A nanobody against a bacterial Gaf sensor protein

The site on this bacterial Gaf sensor protein posed a mixed chemical problem. Acidic side chains surrounded a phenylalanine on its helical part, while the adjoining strand and loops presented prolines, glycines and another aromatic ring. A binder had to cover the nonpolar surface while leaving the nearby carboxylates either solvated or paired. All structures and binding effects described here were computed, not measured.

Target sequence: MTTTESISLEEMVLPLVENVLSKEISLDEKLFSICELLQDNVEHFDWVGFYKADPDVEDQLKLGPFVGEPTDHTTIPYGKGICGQVAVSHQTFVSQDVSEEENYISCSNHVQSEIVVPIMKDDRFVAQIDIDSNTKNSISKEKKELLEKICTLLSNEF

Starting nanobody sequence: EVQLVESGGGLVQPGGSLTLSCAASGFTFRYYHMAWYRQAPGKKRELVAGISPFNRTDYMDSVKGRFTISRDNAKNSVYLQMNSLRAEDTAVYYCARMKGRSLRVSEVDHWGQGTLVTVSS

Modelled complex:
Amino acid sequence: MTTTESISLEEMVLPLVENVLSKEISLDEKLFSICELLQDNVEHFDWVGFYKADPDVEDQLKLGPFVGEPTDHTTIPYGKGICGQVAVSHQTFVSQDVSEEENYISCSNHVQSEIVVPIMKDDRFVAQIDIDSNTKNSISKEKKELLEKICTLLSNEF
Amino acid sequence: EVQLVESGGGLVQPGGSLTLSCAASGFTFRYYHMAWYRQAPGKKRELVAGISPFNRTDYMDSVKGRFTISRDNAKNSVYLQMNSLRAEDTAVYYCARMKGRSLRVSEVDHWGQGTLVTVSS
Repeated sequence: MTTTESISLEEMVLPLVENVLSKEISLDEKLFSICELLQDNVEHFDWVGFYKADPDVEDQLKLGPFVGEPTDHTTIPYGKGICGQVAVSHQTFVSQDVSEEENYISCSNHVQSEIVVPIMKDDRFVAQIDIDSNTKNSISKEKKELLEKICTLLSNEF
Repeated sequence: EVQLVESGGGLVQPGGSLTLSCAASGFTFRYYHMAWYRQAPGKKRELVAGISPFNRTDYMDSVKGRFTISRDNAKNSVYLQMNSLRAEDTAVYYCARMKGRSLRVSEVDHWGQGTLVTVSS
């Protein structure tokens, strides 16, 4: 803890992520722990989960660890929905109001905004983090930058 | 379709042991928090034990040291080993899939049908 003044989201969260990554535990347990700490420490992160490139099916995402409401989207073809779109574009996508998205696949009745950040290993798409919020306009630049830094750290785990 | 099927309930004497099983299907079992709840006649349904995807466990105080929750992700099953059973443990026991990490009863997403455990002389 640096001072009695407020600390940034990165200063609060990134050390927790680094601590998780330092443990001698499986990749899936690391991903699950990151889902937990993001949901616990970042306001409006209501569903936090990972989708991985499916090792058995080309051009398909497979659901990995998550926290939040159950989902039926256990696989997602590349190009379909926001998650499938990011799997192709390899670019972070932010929707501050999912009702305005033509290529949206509803994960839950309550989702209002979403961010998906790709995880790239040596220019290869390996996974992504998917964050759903029940609050419109809740995905700040600070949150986006934090998630992109986390995904850069995670690339070394794949 | 999500299914949770309990088995292993029955009549047992005080001090005895019983193992409950819950077979899960229709969802990616390994990523969900699971729990056992129970409901005695005239009482509200209460948490007995919960287990995270990575085997972190929680127990209600009255069963600590006597009951053990476990899971087998390869068999999509959760278990409750009940030892040193008492009359107060008599209840219908329910397997539950949790919405998230909280073990409050309001956070149960899906219930099994229940299995009756009767502890009687």

Numbering is sequential along each chain and follows no antibody scheme. In the starting model, the binder's CDR1 reached from target D28 across the strand to P70, CDR2 met the helical surface around target F32, and CDR3 touched both target P70 and the region near D40. Each variant was made from the baseline, meaning the best design up to that point.

1. Y31F/R56S scored far below the starting design. In CDR1, Y31 had rested on target G64, P65 and F66 and hydrogen-bonded to target D28, while R56 in CDR2 had formed a salt bridge with target E36. The swaps removed a hydroxyl and a positive charge, both natural partners for carboxylates. The variant could not be placed reliably, and either loss may have mattered.

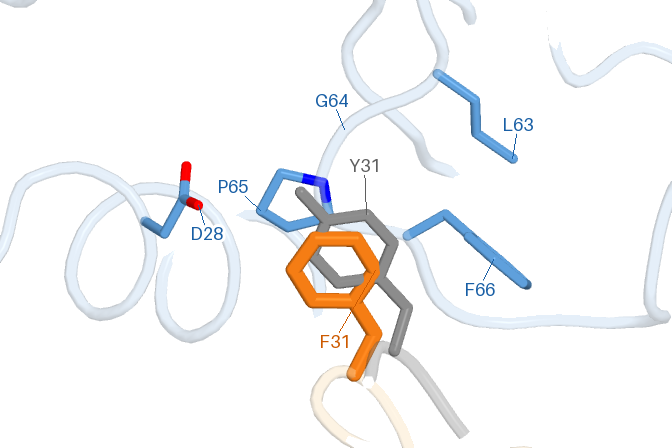
Y31F beside target D28 and L63 to F66, with the old side chain in gray, the new one in orange and target residues in blue. These views use one predicted model apiece and draw its polar contacts as dashes; the text goes by what most predictions agree on, which may be fewer bonds.

2. T28N/F54K was predicted to be very harmful. T28 in CDR1 had only grazed target T74, whereas F54 in CDR2 had lain against target D28, E29 and F32. Lysine might seem suited to those acids, but it lacks a flat face for packing. Losing the ring was the likelier cause, although no dependable pose emerged to support that reading.

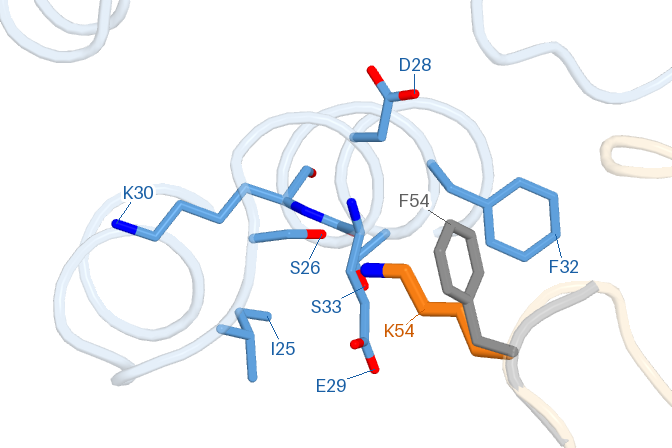
F54K, with the variant laid onto the earlier design's pose, near target D28, E29 and F32.

3. With Y31R/H33Y, predicted affinity fell steeply. Both positions belonged to CDR1, where Y31 had covered the target strand and H33 had leaned on target F32. Arginine could in principle pair with target D28, but would probably cover the strand less well than a ring. The binding geometry was uncertain, and this variant alone could not separate the swaps.

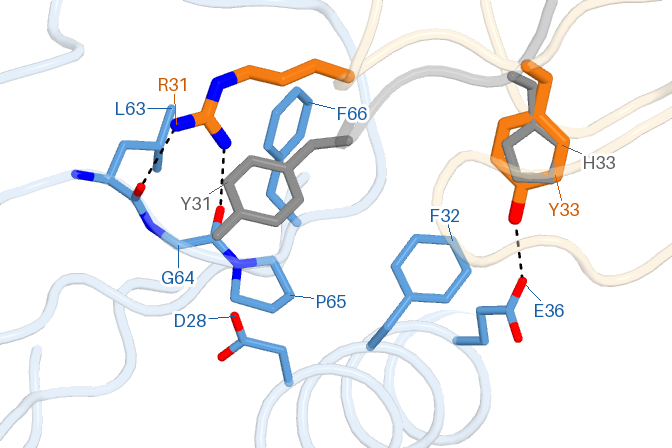
Y31R/H33Y with target D28, F32, E36 and L63 to F66.

4. F54H/G100L made binding much less likely, by the model. Histidine put a smaller, more polar ring where binder F54 had met target D28, E29 and F32. G100 in CDR3 had made no lasting contact, but leucine there added bulk and restricted the backbone. Without a trustworthy complex, poorer packing and a disturbed loop both remained plausible.

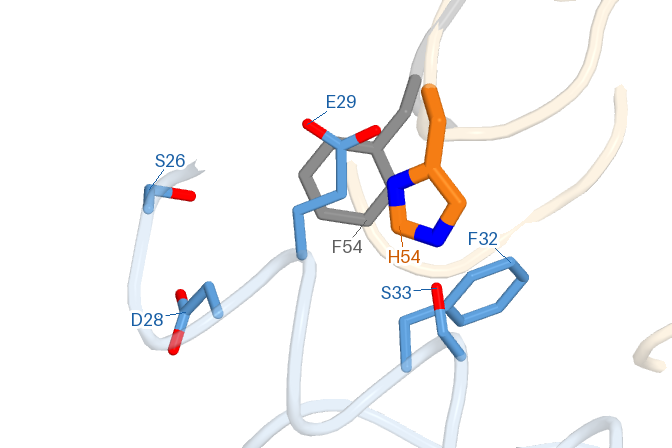
F54H, superimposed on the earlier design's pose, beside target D28, E29 and F32.

5. Computed binding went down sharply with H33M/P53V. H33 in CDR1 and P53 in CDR2 had both pressed against target F32, and the variant found no convincing position on the target. Nonpolar replacements were evidently not enough. The shape of the original rings, or the constraint that proline placed on its loop, may have counted for more.

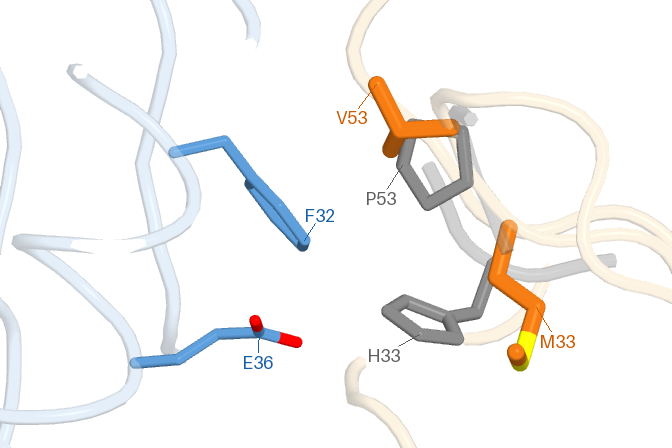
H33M/P53V with target F32 and E36.

6. G100N/R101N scored far below the baseline, which was still the starting design. In CDR3, R101 had run alongside target E36, hydrogen-bonded to Q39 and formed a salt bridge with D40. Asparagine offered neither that reach nor that charge, and replacing the neighbouring glycine may also have strained the loop. The model gave no reliable arrangement in which to check either idea.

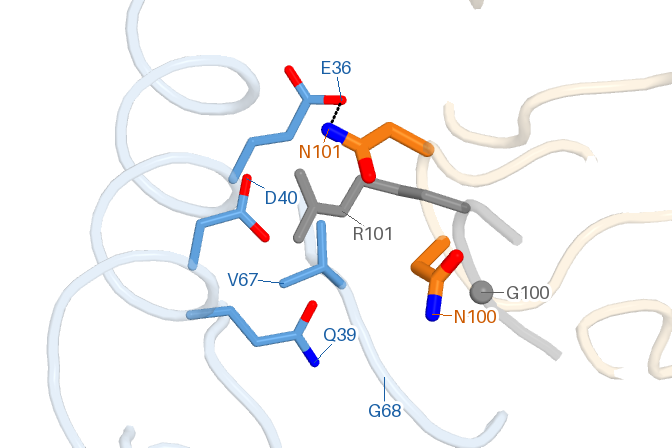
G100N/R101N with target E36, Q39, D40, V67 and G68.

7. H33Y was predicted to be helpful and became part of the baseline. Tyrosine kept this CDR1 position against target F32 and added a hydrogen bond to target E36, so the longer side chain apparently served both the ring and the acid beside it. Its success alone also suggested that the failure of variant 3 came from Y31R or from the combination.

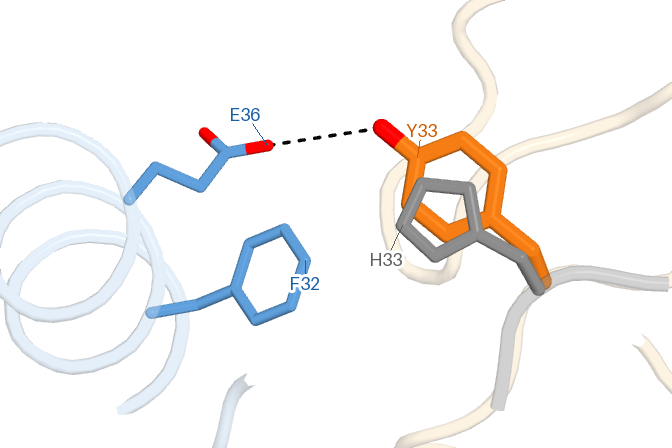
H33Y beside target F32 and E36.

8. Predicted affinity fell with Y32R/D109N. In CDR1, R32 preserved the tyrosine's packing against target F66 and P70 and added a hydrogen bond to the backbone of G68. In CDR3, position 109 exchanged contact with target P70 for a hydrogen bond to E69. The new bonds did not explain the decline; perhaps they failed to repay the cost of taking polar groups out of water.

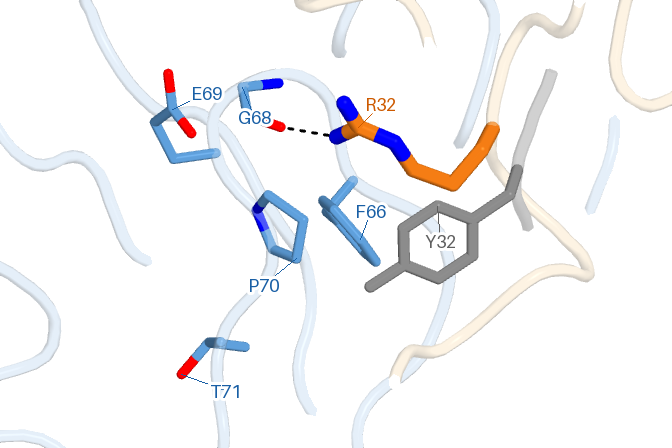
Y32R with target F66, G68, E69 and P70.

9. P53A/F54W was much less likely to bind, by the model. These CDR2 neighbours had both touched target F32, with F54 also covering target D28 and E29. Alanine may have loosened the loop, or tryptophan may have been too large, but the pose was too uncertain to tell. Keeping an aromatic residue at position 54 did not rescue this pair.

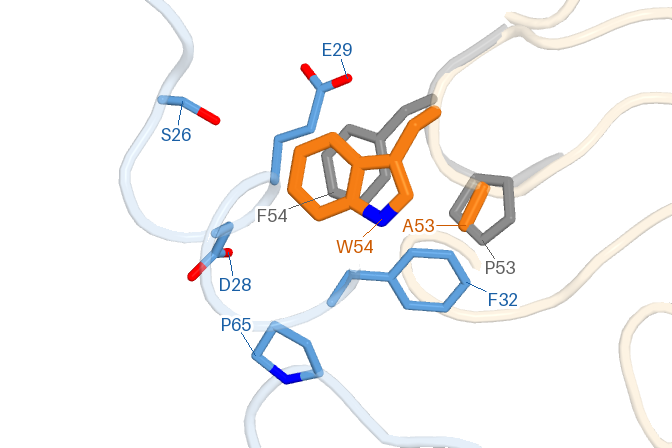
P53A/F54W, overlaid on the earlier design's pose, near target D28, E29, F32 and P65.

10. T28I/R101K scored above the baseline, and both swaps were carried forward. In CDR1, I28 settled against target T74, which threonine had only brushed. In CDR3, K101 retained the salt bridge to target D40 but gave up the contacts with E36 and Q39. Binder Y31 also lost its hydrogen bond to target D28. Better nonpolar packing at position 28 plausibly outweighed these losses, though neither swap was tested alone.

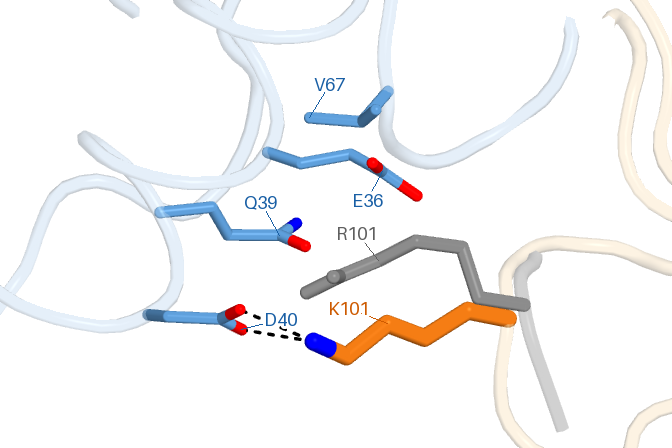
R101K with target E36, Q39, D40 and V67.

11. R56S was predicted to be harmful. The CDR2 arginine had formed a salt bridge with target E36, whereas the short, neutral serine made no persistent contact. As a single swap, this was direct support for a long, positive side chain near the acidic helical surface, and it probably accounted for part of the decline in variant 1.

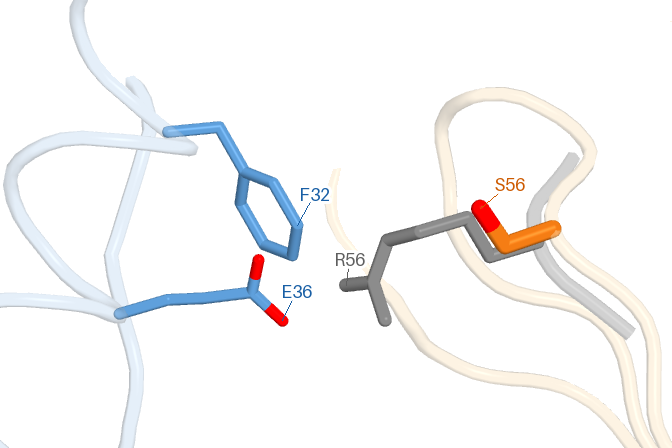
R56S beside target F32 and E36.

12. With Y32W/K101R, computed binding went down a long way. Binder Y32 had sat against target F66 and P70, and binder K101 had paired with target D40; the variant had no well-defined pose. Because earlier baselines had accommodated arginine at 101, suspicion fell mainly on the bulky tryptophan in CDR1, although it was not isolated.

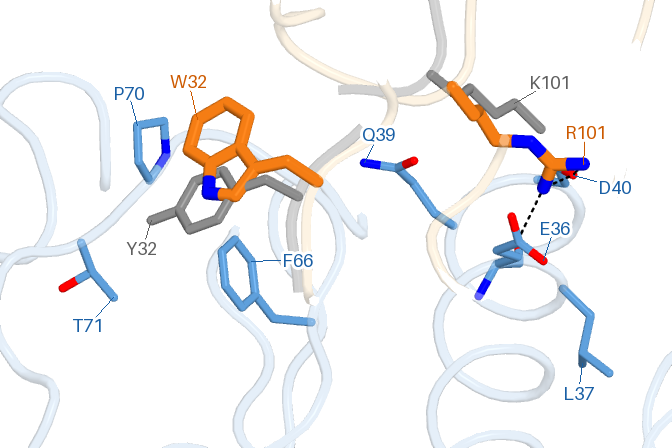
Y32W/K101R with target E36, Q39, D40, F66 and P70.

13. R30K was predicted to be harmless, scoring about level with the baseline, and was not kept. Although R30 in CDR1 had formed a salt bridge with target D28 at the start, it no longer held a steady contact by this stage. Lysine kept the charge and only skimmed that aspartate, so there seemed little to gain or lose.

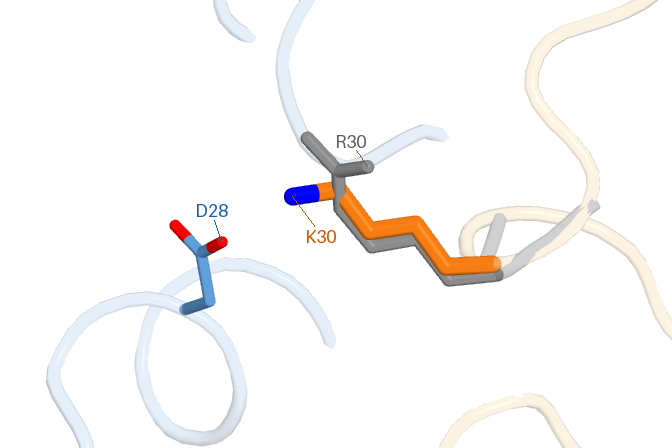
R30K beside target D28.

14. Y31F/R56K left predicted affinity essentially unchanged, and the baseline stood. Binder F31 still covered target G64, P65 and F66 and also reached L63. The tyrosine's hydrogen bond was already absent from this baseline, which may have made its hydroxyl dispensable. Binder K56 lost the salt bridge to target E36, as serine had. Its retained charge may have helped at a distance, or the extra packing at 31 may have offset the loss.

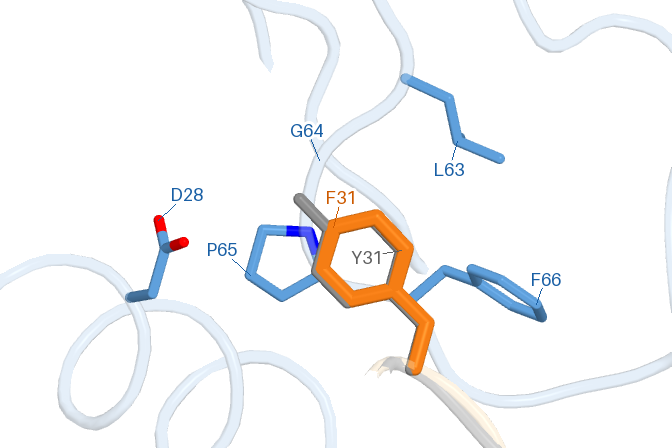
Y31F with target D28, L63, G64, P65 and F66.

15. Predicted affinity rose with Y32I/S52A, which became the baseline. In CDR1, I32 met target F66 and P70 as tyrosine had, while position 52 in CDR2 had no stable contact before or after. Elsewhere, binder Y31 regained its hydrogen bond to target D28, and K99 in CDR3 formed a backbone-to-backbone hydrogen bond with target E69. The smaller side chains may have let the loops seat better, but the credit could not be divided.

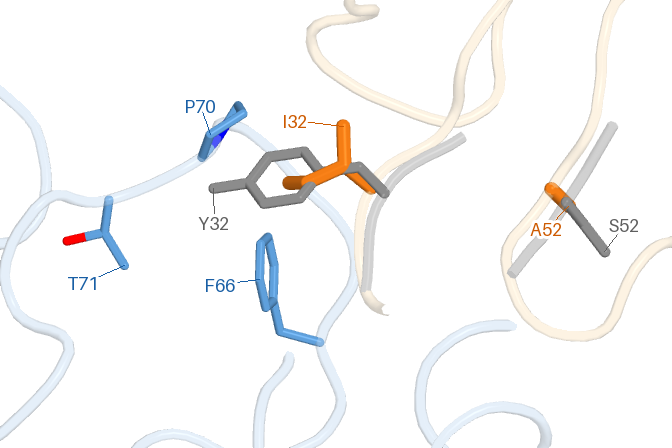
Y32I/S52A with target F66, P70 and T71.

16. R97Y scored below the baseline. This CDR3 position still lay against target P70, but the surrounding contacts shifted. Binder I32 lost touch with that proline, the backbone bond from binder K99 moved from target E69 to G68, and binder Y33 gained packing against target E36. The rigid ring apparently pushed its neighbours into a less favorable arrangement.

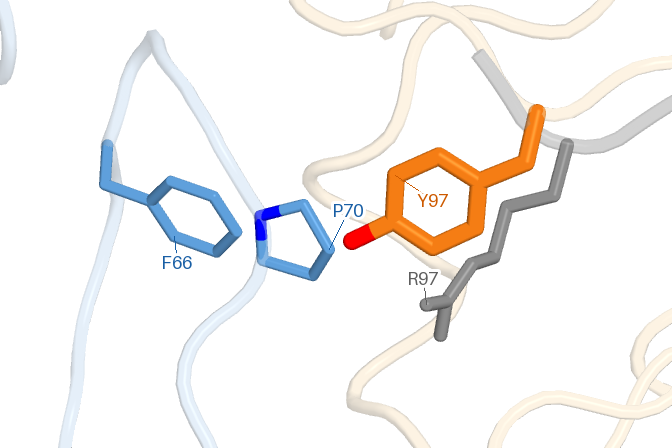
R97Y beside target F66 and P70.

17. D109L made binding less likely, by the model. Leucine in CDR3 rested against target P70, which aspartate had scarcely reached in this baseline. Binder K99, however, traded its backbone hydrogen bond with target E69 for simple packing. The added nonpolar contact seemed to be worth less than the backbone alignment it disturbed.

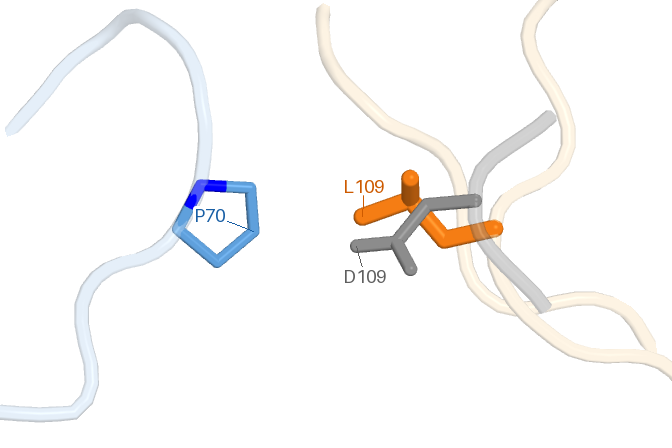
D109L beside target P70.

18. Computed binding went down with I28L/R97K. In CDR1, leucine contacted target L63 in place of T74. In CDR3, lysine made only glancing contact with target P70, and the backbone bond between binder K99 and target E69 was lost again. Both swaps were chemically conservative, yet each altered the fit, and either could have caused the decline.

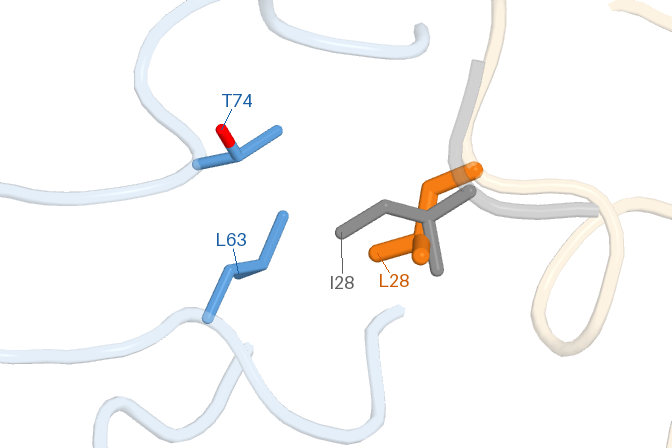
I28L with target L63 and T74.

The best design overall was variant 15, carrying T28I/Y32I/H33Y/S52A/R101K. It scored far above the starting nanobody, with moderate confidence in its predicted interface.

Final nanobody sequence: EVQLVESGGGLVQPGGSLTLSCAASGFIFRYIYMAWYRQAPGKKRELVAGIAPFNRTDYMDSVKGRFTISRDNAKNSVYLQMNSLRAEDTAVYYCARMKGKSLRVSEVDHWGQGTLVTVSS

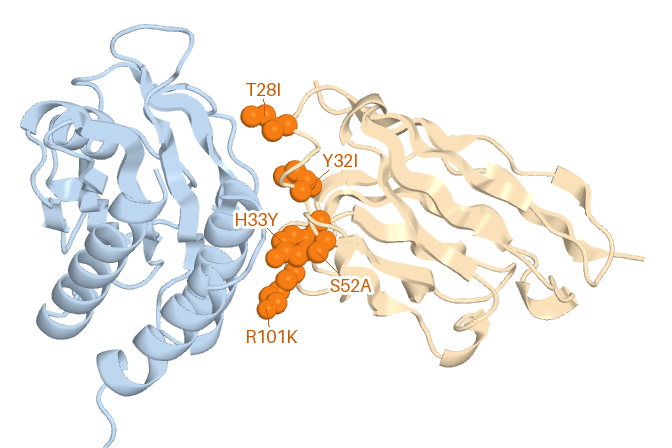
The whole final complex, with the target in pale blue, the binder in pale orange and the side chains that differ from the start as orange spheres.

For this target, the predictions favored closely fitted nonpolar side chains bordered by partners for the acids. In CDR1, that meant isoleucine at 28 against target T74, an aromatic ring at 31 over target G64 to F66, and a compact hydrophobic residue at 32 against target F66 and P70. Tyrosine at 33, touching target F32 and V67 and bonding to E36, was the only gain traced to a single swap. In CDR2, P53 and F54 covered target F32, and every variant that changed either scored far lower, though always with a second swap present.

The predictions also favored long, positive side chains at binder 56 and 101, facing target E36 and D40, and a CDR3 that kept R97 against target P70 and the K99 backbone bonded to target E69. They argued against short, neutral replacements for those charges, against tryptophan at binder 32 or 54 in the pairs tried, and against adding contacts near target P70 at the expense of that backbone bond.